# Mutating a minibinder against a type III secretion needle co-chaperone

The binder covered a largely helical surface of its target, an EscG/YscG/SsaH family type III secretion system needle protein co-chaperone. Leucines, isoleucines and aromatic rings made up much of this patch, with charged and amide side chains among them.

Target sequence: MNLLDFSMRQLIIESGLAAVNNGLYIQAEAIRHVLPYLTENESACNIIDATILIGMNNLYLAEEKLQSDKSPEAELLKQFIEYITISNN

Starting binder, 74 residues: MESLEEMRERMLKLAFKILFGGNSDEEDKKELYALAAEYLAEGEDEEDLDEDEKMEVIAKKAVVIFIVYYASNN

Here is the predicted structure of the unmutated complex.
Amino acid sequence: MNLLDFSMRQLIIESGLAAVNNGLYIQAEAIRHVLPYLTENESACNIIDATILIGMNNLYLAEEKLQSDKSPEAELLKQFIEYITISNN
Amino acid sequence: MESLEEMRERMLKLAFKILFGGNSDEEDKKELYALAAEYLAEGEDEEDLDEDEKMEVIAKKAVVIFIVYYASNN
Repeated sequence: MNLLDFSMRQLIIESGLAAVNNGLYIQAEAIRHVLPYLTENESACNIIDATILIGMNNLYLAEEKLQSDKSPEAELLKQFIEYITISNN
Repeated sequence: MESLEEMRERMLKLAFKILFGGNSDEEDKKELYALAAEYLAEGEDEEDLDEDEKMEVIAKKAVVIFIVYYASNN
């Protein structure tokens, strides 16, 4: 990790969020696949990944990423997925 | 004087009101943007955080930024 400064890893993650928020799904997907190399924190990695997936409307895979995570962030995202699902139906 | 966690909770409550509360107006969105700007500008004391803790902060901010974005576009 010394080759990538922490601020650079943060910028890459923020670029993934910006990409999905602007409809750049190919770019967001590419960033999703590098996430595991940016951190060893599995929970944080899965939360960021699920956030991008929700933005890409891949609610099923997002929920799978959060399945066993009981952190406040994961619970919030699961609740958010539920609201989106109900509102779309 | 308000903690980052308190700001985060206020932002999320407001975003859910905008998206799902059915009783929102332009002032609610304006307040949400102001809170989000304050939250993002609030300095983290990263000298005291290890890499694992810093990444957890990034994840928390990612969720908030996404929800604010979603609320403003829906």

All structures and outcomes here were computed, not measured, and real binding may differ.

The binder's helix 3 made most of the contacts. At one end, E51 formed a salt bridge with target R9, D52 and E56 hydrogen-bonded to target N41, and M55 and I58 lay against target F6 and I13. Further along, A59, A62, V63, F66, I67 and Y70 met mostly hydrophobic surface. Helix 1 paired R8 with target E73 and laid L12, F16, L19 and F20 over the region around target L76 and F80.

## E51->D + V63->A + Y69->I

In the prediction, E51->D + V63->A + Y69->I left a far weaker binder than the starting design. E51 had touched target F6 and paired with R9, V63 had rested on target L76 and L77, and Y69 had hydrogen-bonded to the backbone of target N21. The mutant could not be placed reliably. A shorter acid, a smaller hydrophobe and a missing hydroxyl could each have contributed.

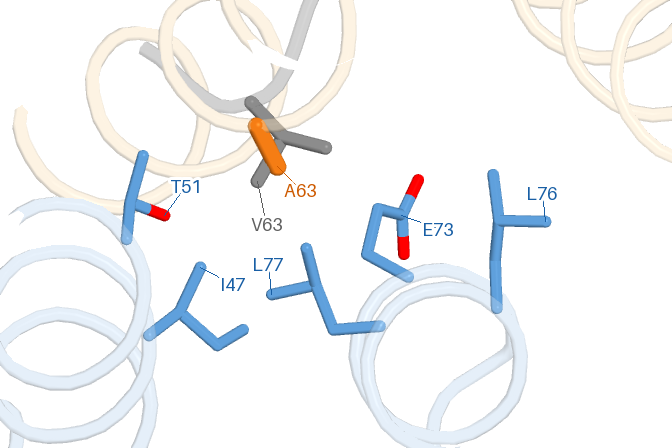
V63->A with target I47, T51, E73, L76 and L77, showing the old side chain in gray, the new one in orange and the target's residues in blue. The close-ups each come from a single predicted structure, whose polar contacts are dashed; a bond that most other predictions lack is treated as absent in the text.

## V63->Y

Think of V63->Y as a large downgrade to predicted binding. Valine had fitted against target L76 and L77, whereas tyrosine gave no trustworthy model of the complex. I suspect the site had no room for a long ring with a polar tip. The starting design was kept.

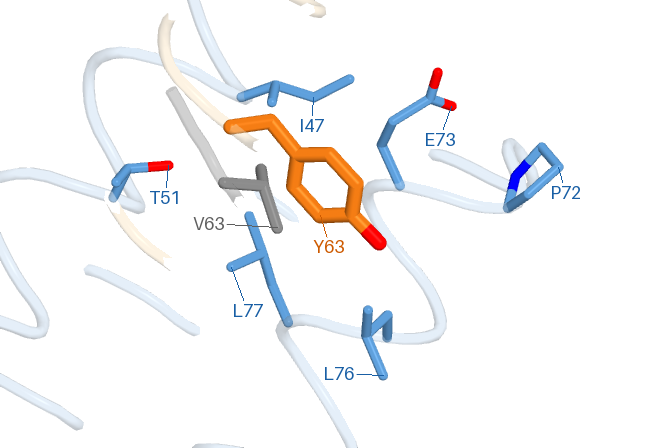
V63->Y among target I47, T51, P72, E73, L76 and L77.

## E27->D

With E27->D, the binder was expected to bind about as avidly as the starting design. Neither acid at this helix 2 position made lasting contact with the target, and the charge was unchanged. The mutation was dropped.

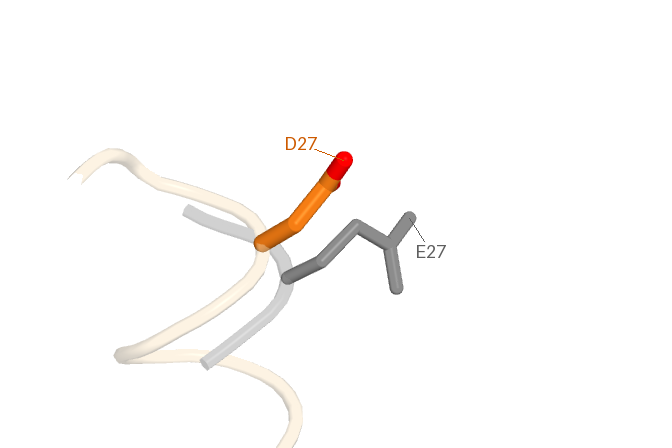
E27->D, with no target residue near enough to draw.

## L12->F + K60->L + Y70->F

Once L12->F + K60->L + Y70->F was introduced, the modelled binding became weaker, and the set was discarded. F12 still lay on target L76, while the ring at binder position 70 moved from target F80 and I84 to Y83 and I84. L60 stayed against target E73, but without lysine's positive charge. Leucine seemed a poor neighbor for a carboxylate, though the three effects could not be separated.

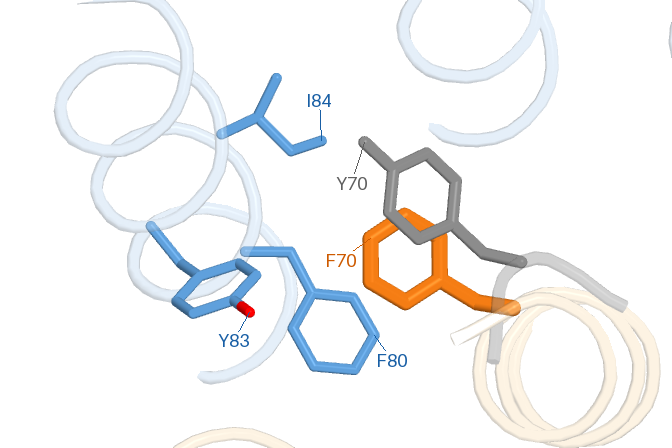
Y70->F beside target F80, Y83 and I84.

## V64->L

In silico, V64->L raised affinity for the target, and this mutant became the best design so far. Neither valine nor leucine at this helix 3 position steadily touched the target, but binder F20 gained a contact with target I84. The larger side chain may have adjusted how the binder's own helices sat together, which would make the benefit indirect.

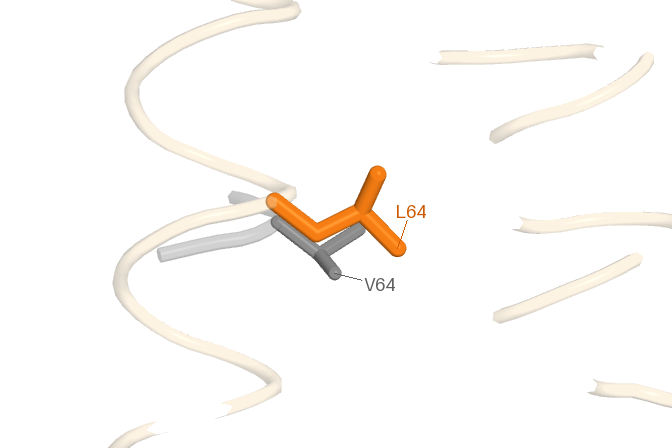
V64->L, with no target residue within drawing range.

## F16->Y

F16->Y was predicted to leave the binder holding the target far less tightly than the V64->L design. On helix 1, phenylalanine had nestled among target L76, Q79, F80 and Y83; tyrosine only grazed Q79. Binder Y70 picked up target Y83, but binder F20, V63 and Y69 lost their packing against target I84, L76 and N21, respectively. In this background the added hydroxyl apparently unsettled the interface, and the mutant was set aside.

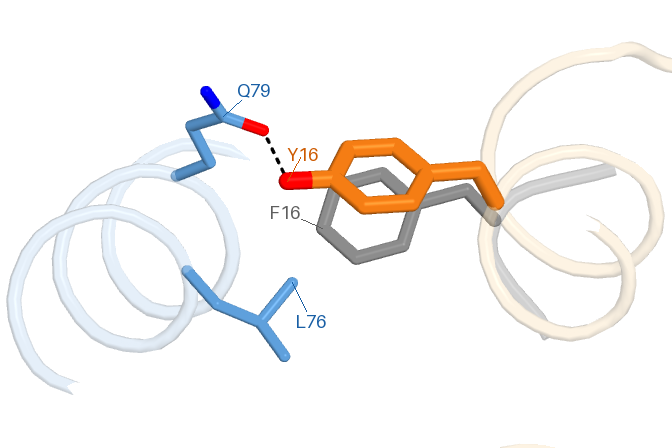
F16->Y near target L76 and Q79, with the old binder laid onto the new pose.

## L19->F + M55->T + Y69->P

L19->F + M55->T + Y69->P left a much weaker binder in the calculation, with no dependable placement on the target. L19 had touched target F80, M55 had reached among target F6, I13, T39 and A44, and Y69 had held target N21. Threonine lacks methionine's reach, and proline removes a backbone hydrogen-bond donor from a helix. Either could have done harm, as could the extra bulk of F19.

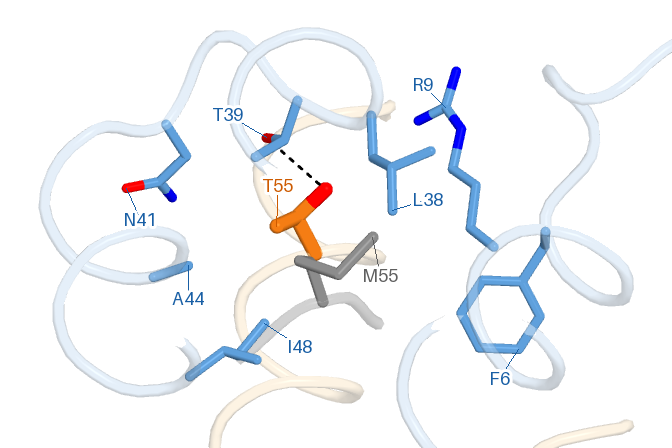
M55->T with target F6, R9, L38, T39, N41, A44 and I48.

## F16->Y + G43->A + K60->R

Think of F16->Y + G43->A + K60->R as an upgrade to predicted binding; all three joined V64->L in the best design so far. Y16 gave up phenylalanine's contacts with target F80 and Y83, but kept L76 and Q79 and hydrogen-bonded to the latter. R60 lay against target E73 as lysine had, and position 43 on helix 2 remained out of steady contact.

The binder also shifted. Its R8 gained target P72, and its L12 moved from target L76 to P72 and E73, while its F20 lost target I84 and its D52 lost a backbone hydrogen bond to target N41. Since tyrosine alone had fared badly, helix-favoring A43, the longer R60, or both presumably allowed a pose in which the hydroxyl found a partner.

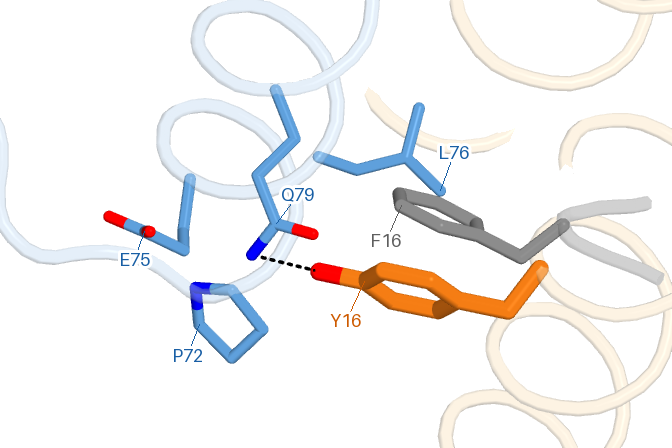
F16->Y near target P72, E75, L76 and Q79, with the old binder laid onto the new pose.

## A62->V

The binder with A62->V was expected to bind more avidly than the best design so far, and the mutation was carried forward. In the middle of helix 3, alanine had only brushed target I13 and L17. Valine sat against target L17 and T51, suggesting that its two extra methyl groups filled spare room.

Binder I65 also gained target L17, binder M55 traded target R9 for I13, and binder D52 recovered its backbone hydrogen bond to target N41. Binder L19 and E56 lost packing against target L76 and N41, respectively.

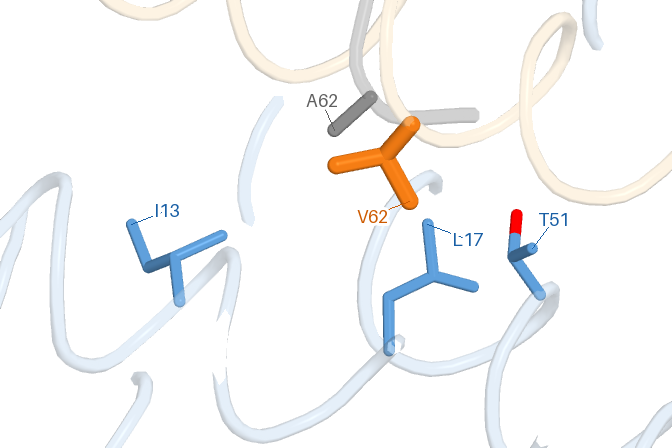
A62->V beside target I13, L17 and T51.

## E9->K + S24->A + I58->V

Once E9->K + S24->A + I58->V was introduced, predicted binding became neither appreciably tighter nor weaker, and the set was not kept. Binder positions 9 and 24 had no steady partner before or after. V58 preserved isoleucine's contacts with target F6 and Q10, so a slightly smaller branched side chain seemed sufficient.

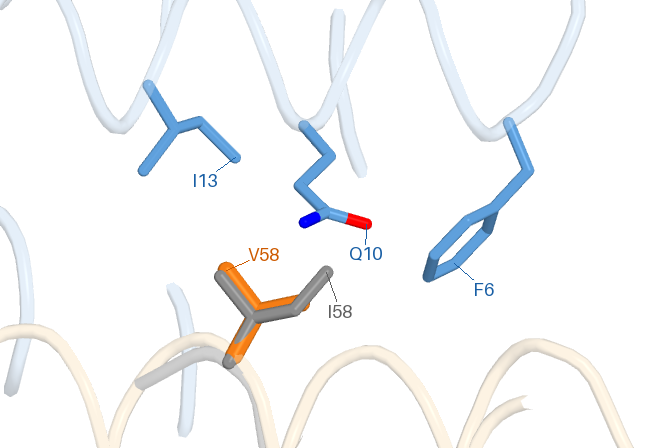
I58->V with target F6, Q10 and I13.

## Y33->R

In silico, Y33->R made little difference to affinity and was dropped. Exchanging an aromatic ring for a cation is a big chemical change, but neither residue on helix 2 engaged the target consistently.

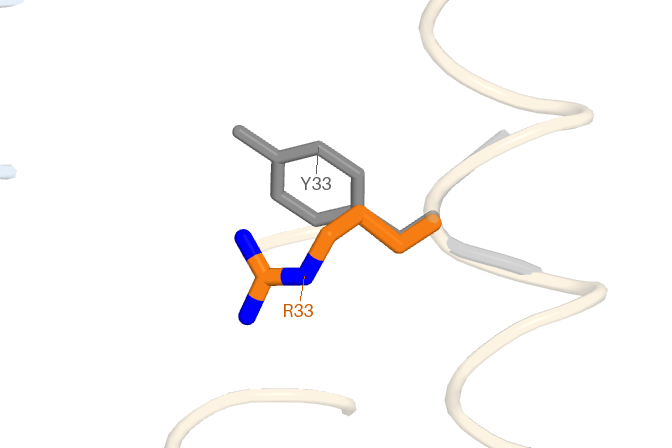
Y33->R, with no target residue close enough to show.

## A59->K

A59->K was predicted to leave the binder gripping the target far less tightly. Alanine's methyl group had sat against target A44, I47 and I48. Lysine kept those neighbors and reached target E73 to form a salt bridge, and helix 3 gained contacts elsewhere. On helix 1, however, R8 lost target P72, and L12 lost target P72 and E73. Accommodating a long, charged side chain at a hydrophobic site probably cost more than the new ion pair returned, and alanine stayed.

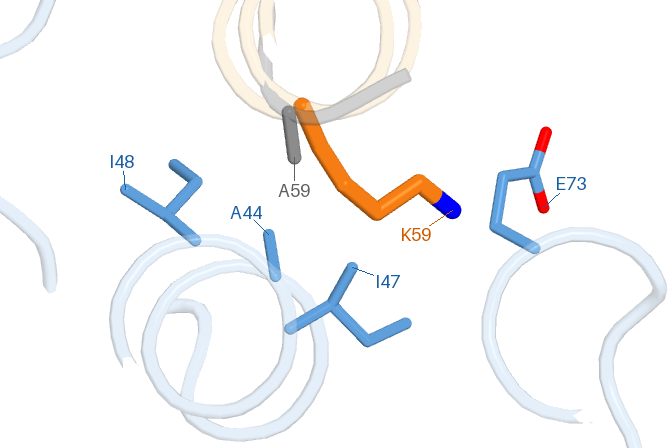
A59->K among target A44, I47, I48 and E73.

## E9->K

E9->K on its own left an about equally good binder in the model and was not retained. Neither side chain held a target contact from this helix 1 position, consistent with the neutral result when it came with S24->A + I58->V.

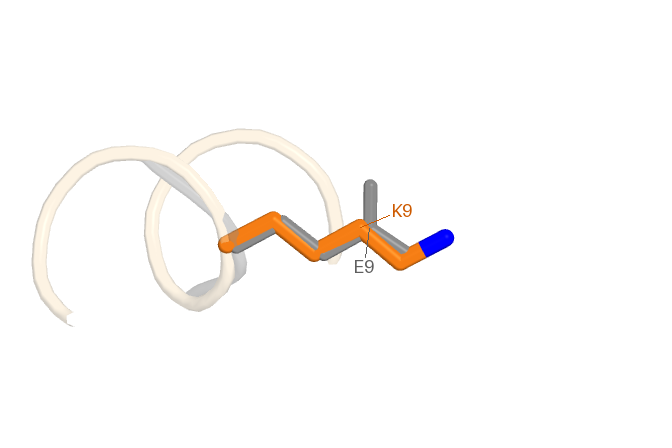
E9->K, with no target residue near enough to appear.

## K61->R

Think of K61->R as a neutral mutation for predicted binding. Lysine on helix 3 formed a salt bridge with target E14, and arginine did the same. Either cation apparently served, and lysine was kept.

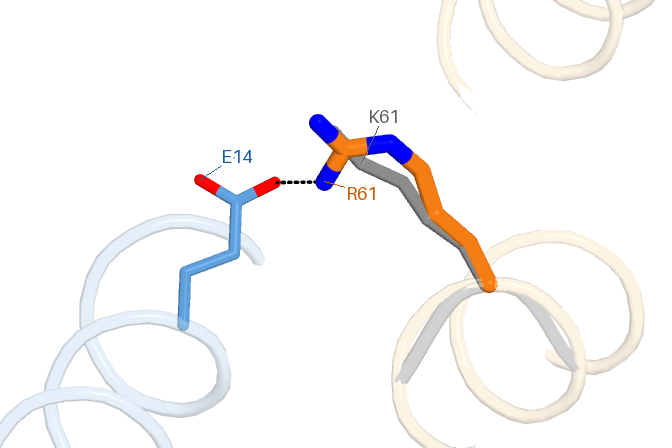
K61->R beside target E14.

## L12->F + L19->F + D52->G

With L12->F + L19->F + D52->G, the binder was expected to bind far less avidly than the best design so far. Both rings widened their contacts: F12 added target L76 to P72 and E73, and F19 added target Y83 to F80. G52 kept the backbone hydrogen bond to target N41 but lost aspartate's other hydrogen bond and its packing.

Further hydrophobic contacts appeared, yet binder Y16 lost its hydrogen bond to target Q79 and binder K61 its salt bridge with target E14. The added packing seemingly did not repay the polar losses, though no single mutation could be blamed.

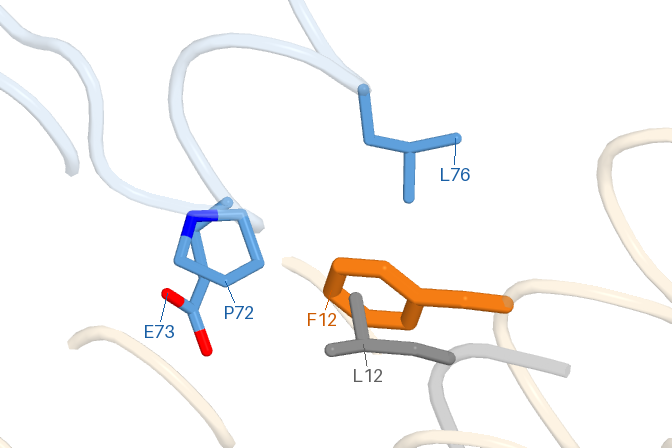
L12->F with target P72, E73 and L76.

## D48->G

Once D48->G was introduced, the modelled binding stayed about level, so aspartate was retained. This loop position had no stable target contact in either form. Nearby, binder M55 gained target A44, while binder D52 lost its side-chain hold on target N41, hinting that this hold was not essential by itself.

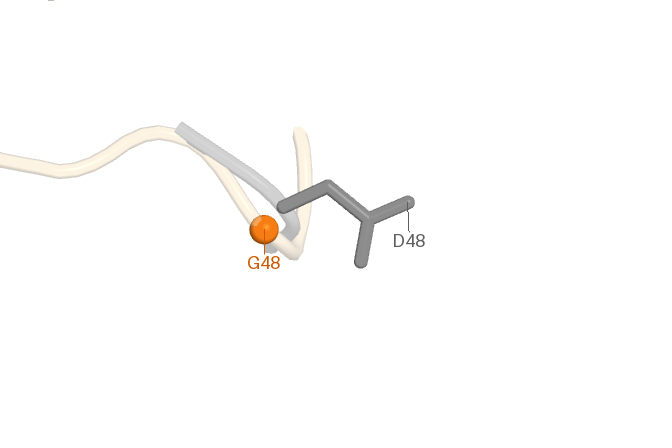
D48->G, with no target residue within drawing distance.

## E51->K + D52->G + I67->L

In silico, E51->K + D52->G + I67->L sharply lowered affinity, and none was kept. E51 had leaned on target F6 and paired with R9; K51 instead put a positive charge near that arginine. G52 again retained only the backbone hydrogen bond to target N41, while L67 kept target L76 and added F80. Charge repulsion was the most obvious suspect, although it was never tested alone.

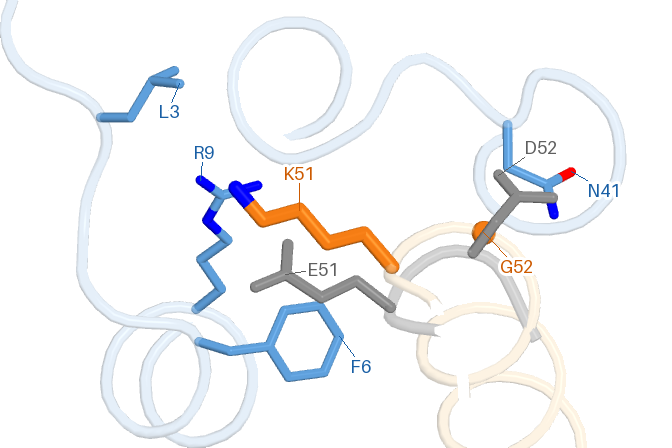
E51->K + D52->G near target L3, F6, R9 and N41.

## S24->A

S24->A was predicted to leave the binder holding on about as tightly, and was dropped. Neither residue in this loop kept contact with the target, so removing the hydroxyl presumably cost the interface little.

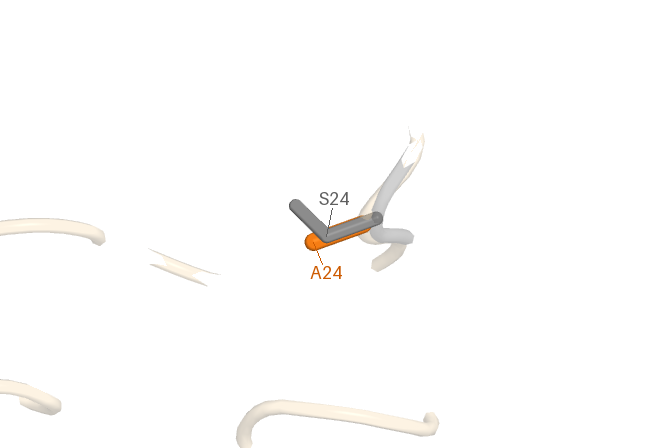
S24->A, with no target residue close enough to draw.

## S3->T

S3->T left a comparable binder in the prediction and was not adopted. Serine and threonine both lacked steady target contacts in this loop near the N terminus. Binder R60 gained a salt bridge with target E73, but no clear benefit followed.

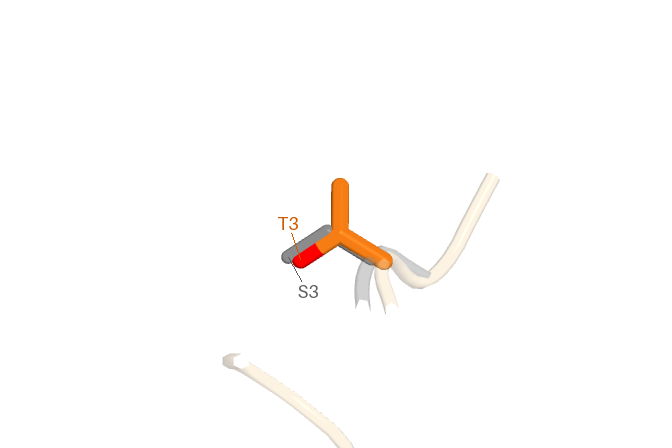
S3->T, with no target residue near enough to show.

## V64->L + F16->Y + G43->A + K60->R + A62->V

The best design overall carried these five mutations. Its interface was modelled with confidence, and its predicted binding was far better than that of the starting design.

Final sequence: MESLEEMRERMLKLAYKILFGGNSDEEDKKELYALAAEYLAEAEDEEDLDEDEKMEVIARKVVLIFIVYYASNN

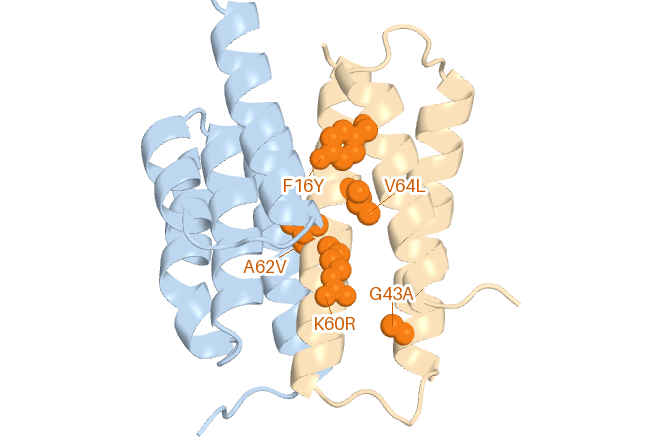
The whole final complex, with the target in pale blue, the binder in pale orange and the side chains that differ from the start as orange spheres.

The predictions favored a closely fitted hydrophobic face on binder helix 3: M55 and isoleucine or valine at 58 against target F6, a small A59 against target A44, I47 and I48, V62 against target L17 and T51, and V63 against target L77. F66, never mutated, spanned target L17 to F80, and Y70 also met that ring. Leucine at 64 helped without steady contact of its own. On helix 1, L12 covered target P72 and E73, and L19 and F20 covered target F80. Y16, bonded to target Q79, was favored only in the company of A43 and R60.

Around this core, the favored design matched charges, with binder E51 opposite target R9, binder R8 and R60 by target E73, and lysine or arginine at 61 opposite target E14. Binder D52 and E56 hydrogen-bonded to target N41, and binder Y69 to target N21.

The predictions argued most directly against lysine at 59 and tyrosine at 63. From combined mutants, and so less certainly, they also discouraged phenylalanine at 12 or 19, shortening or reversing the acid at 51, glycine at 52, removing the charge at 60, and replacing M55 or Y69. Most mutations away from the interface changed little, and within it, extra contacts were no guarantee of better predicted binding.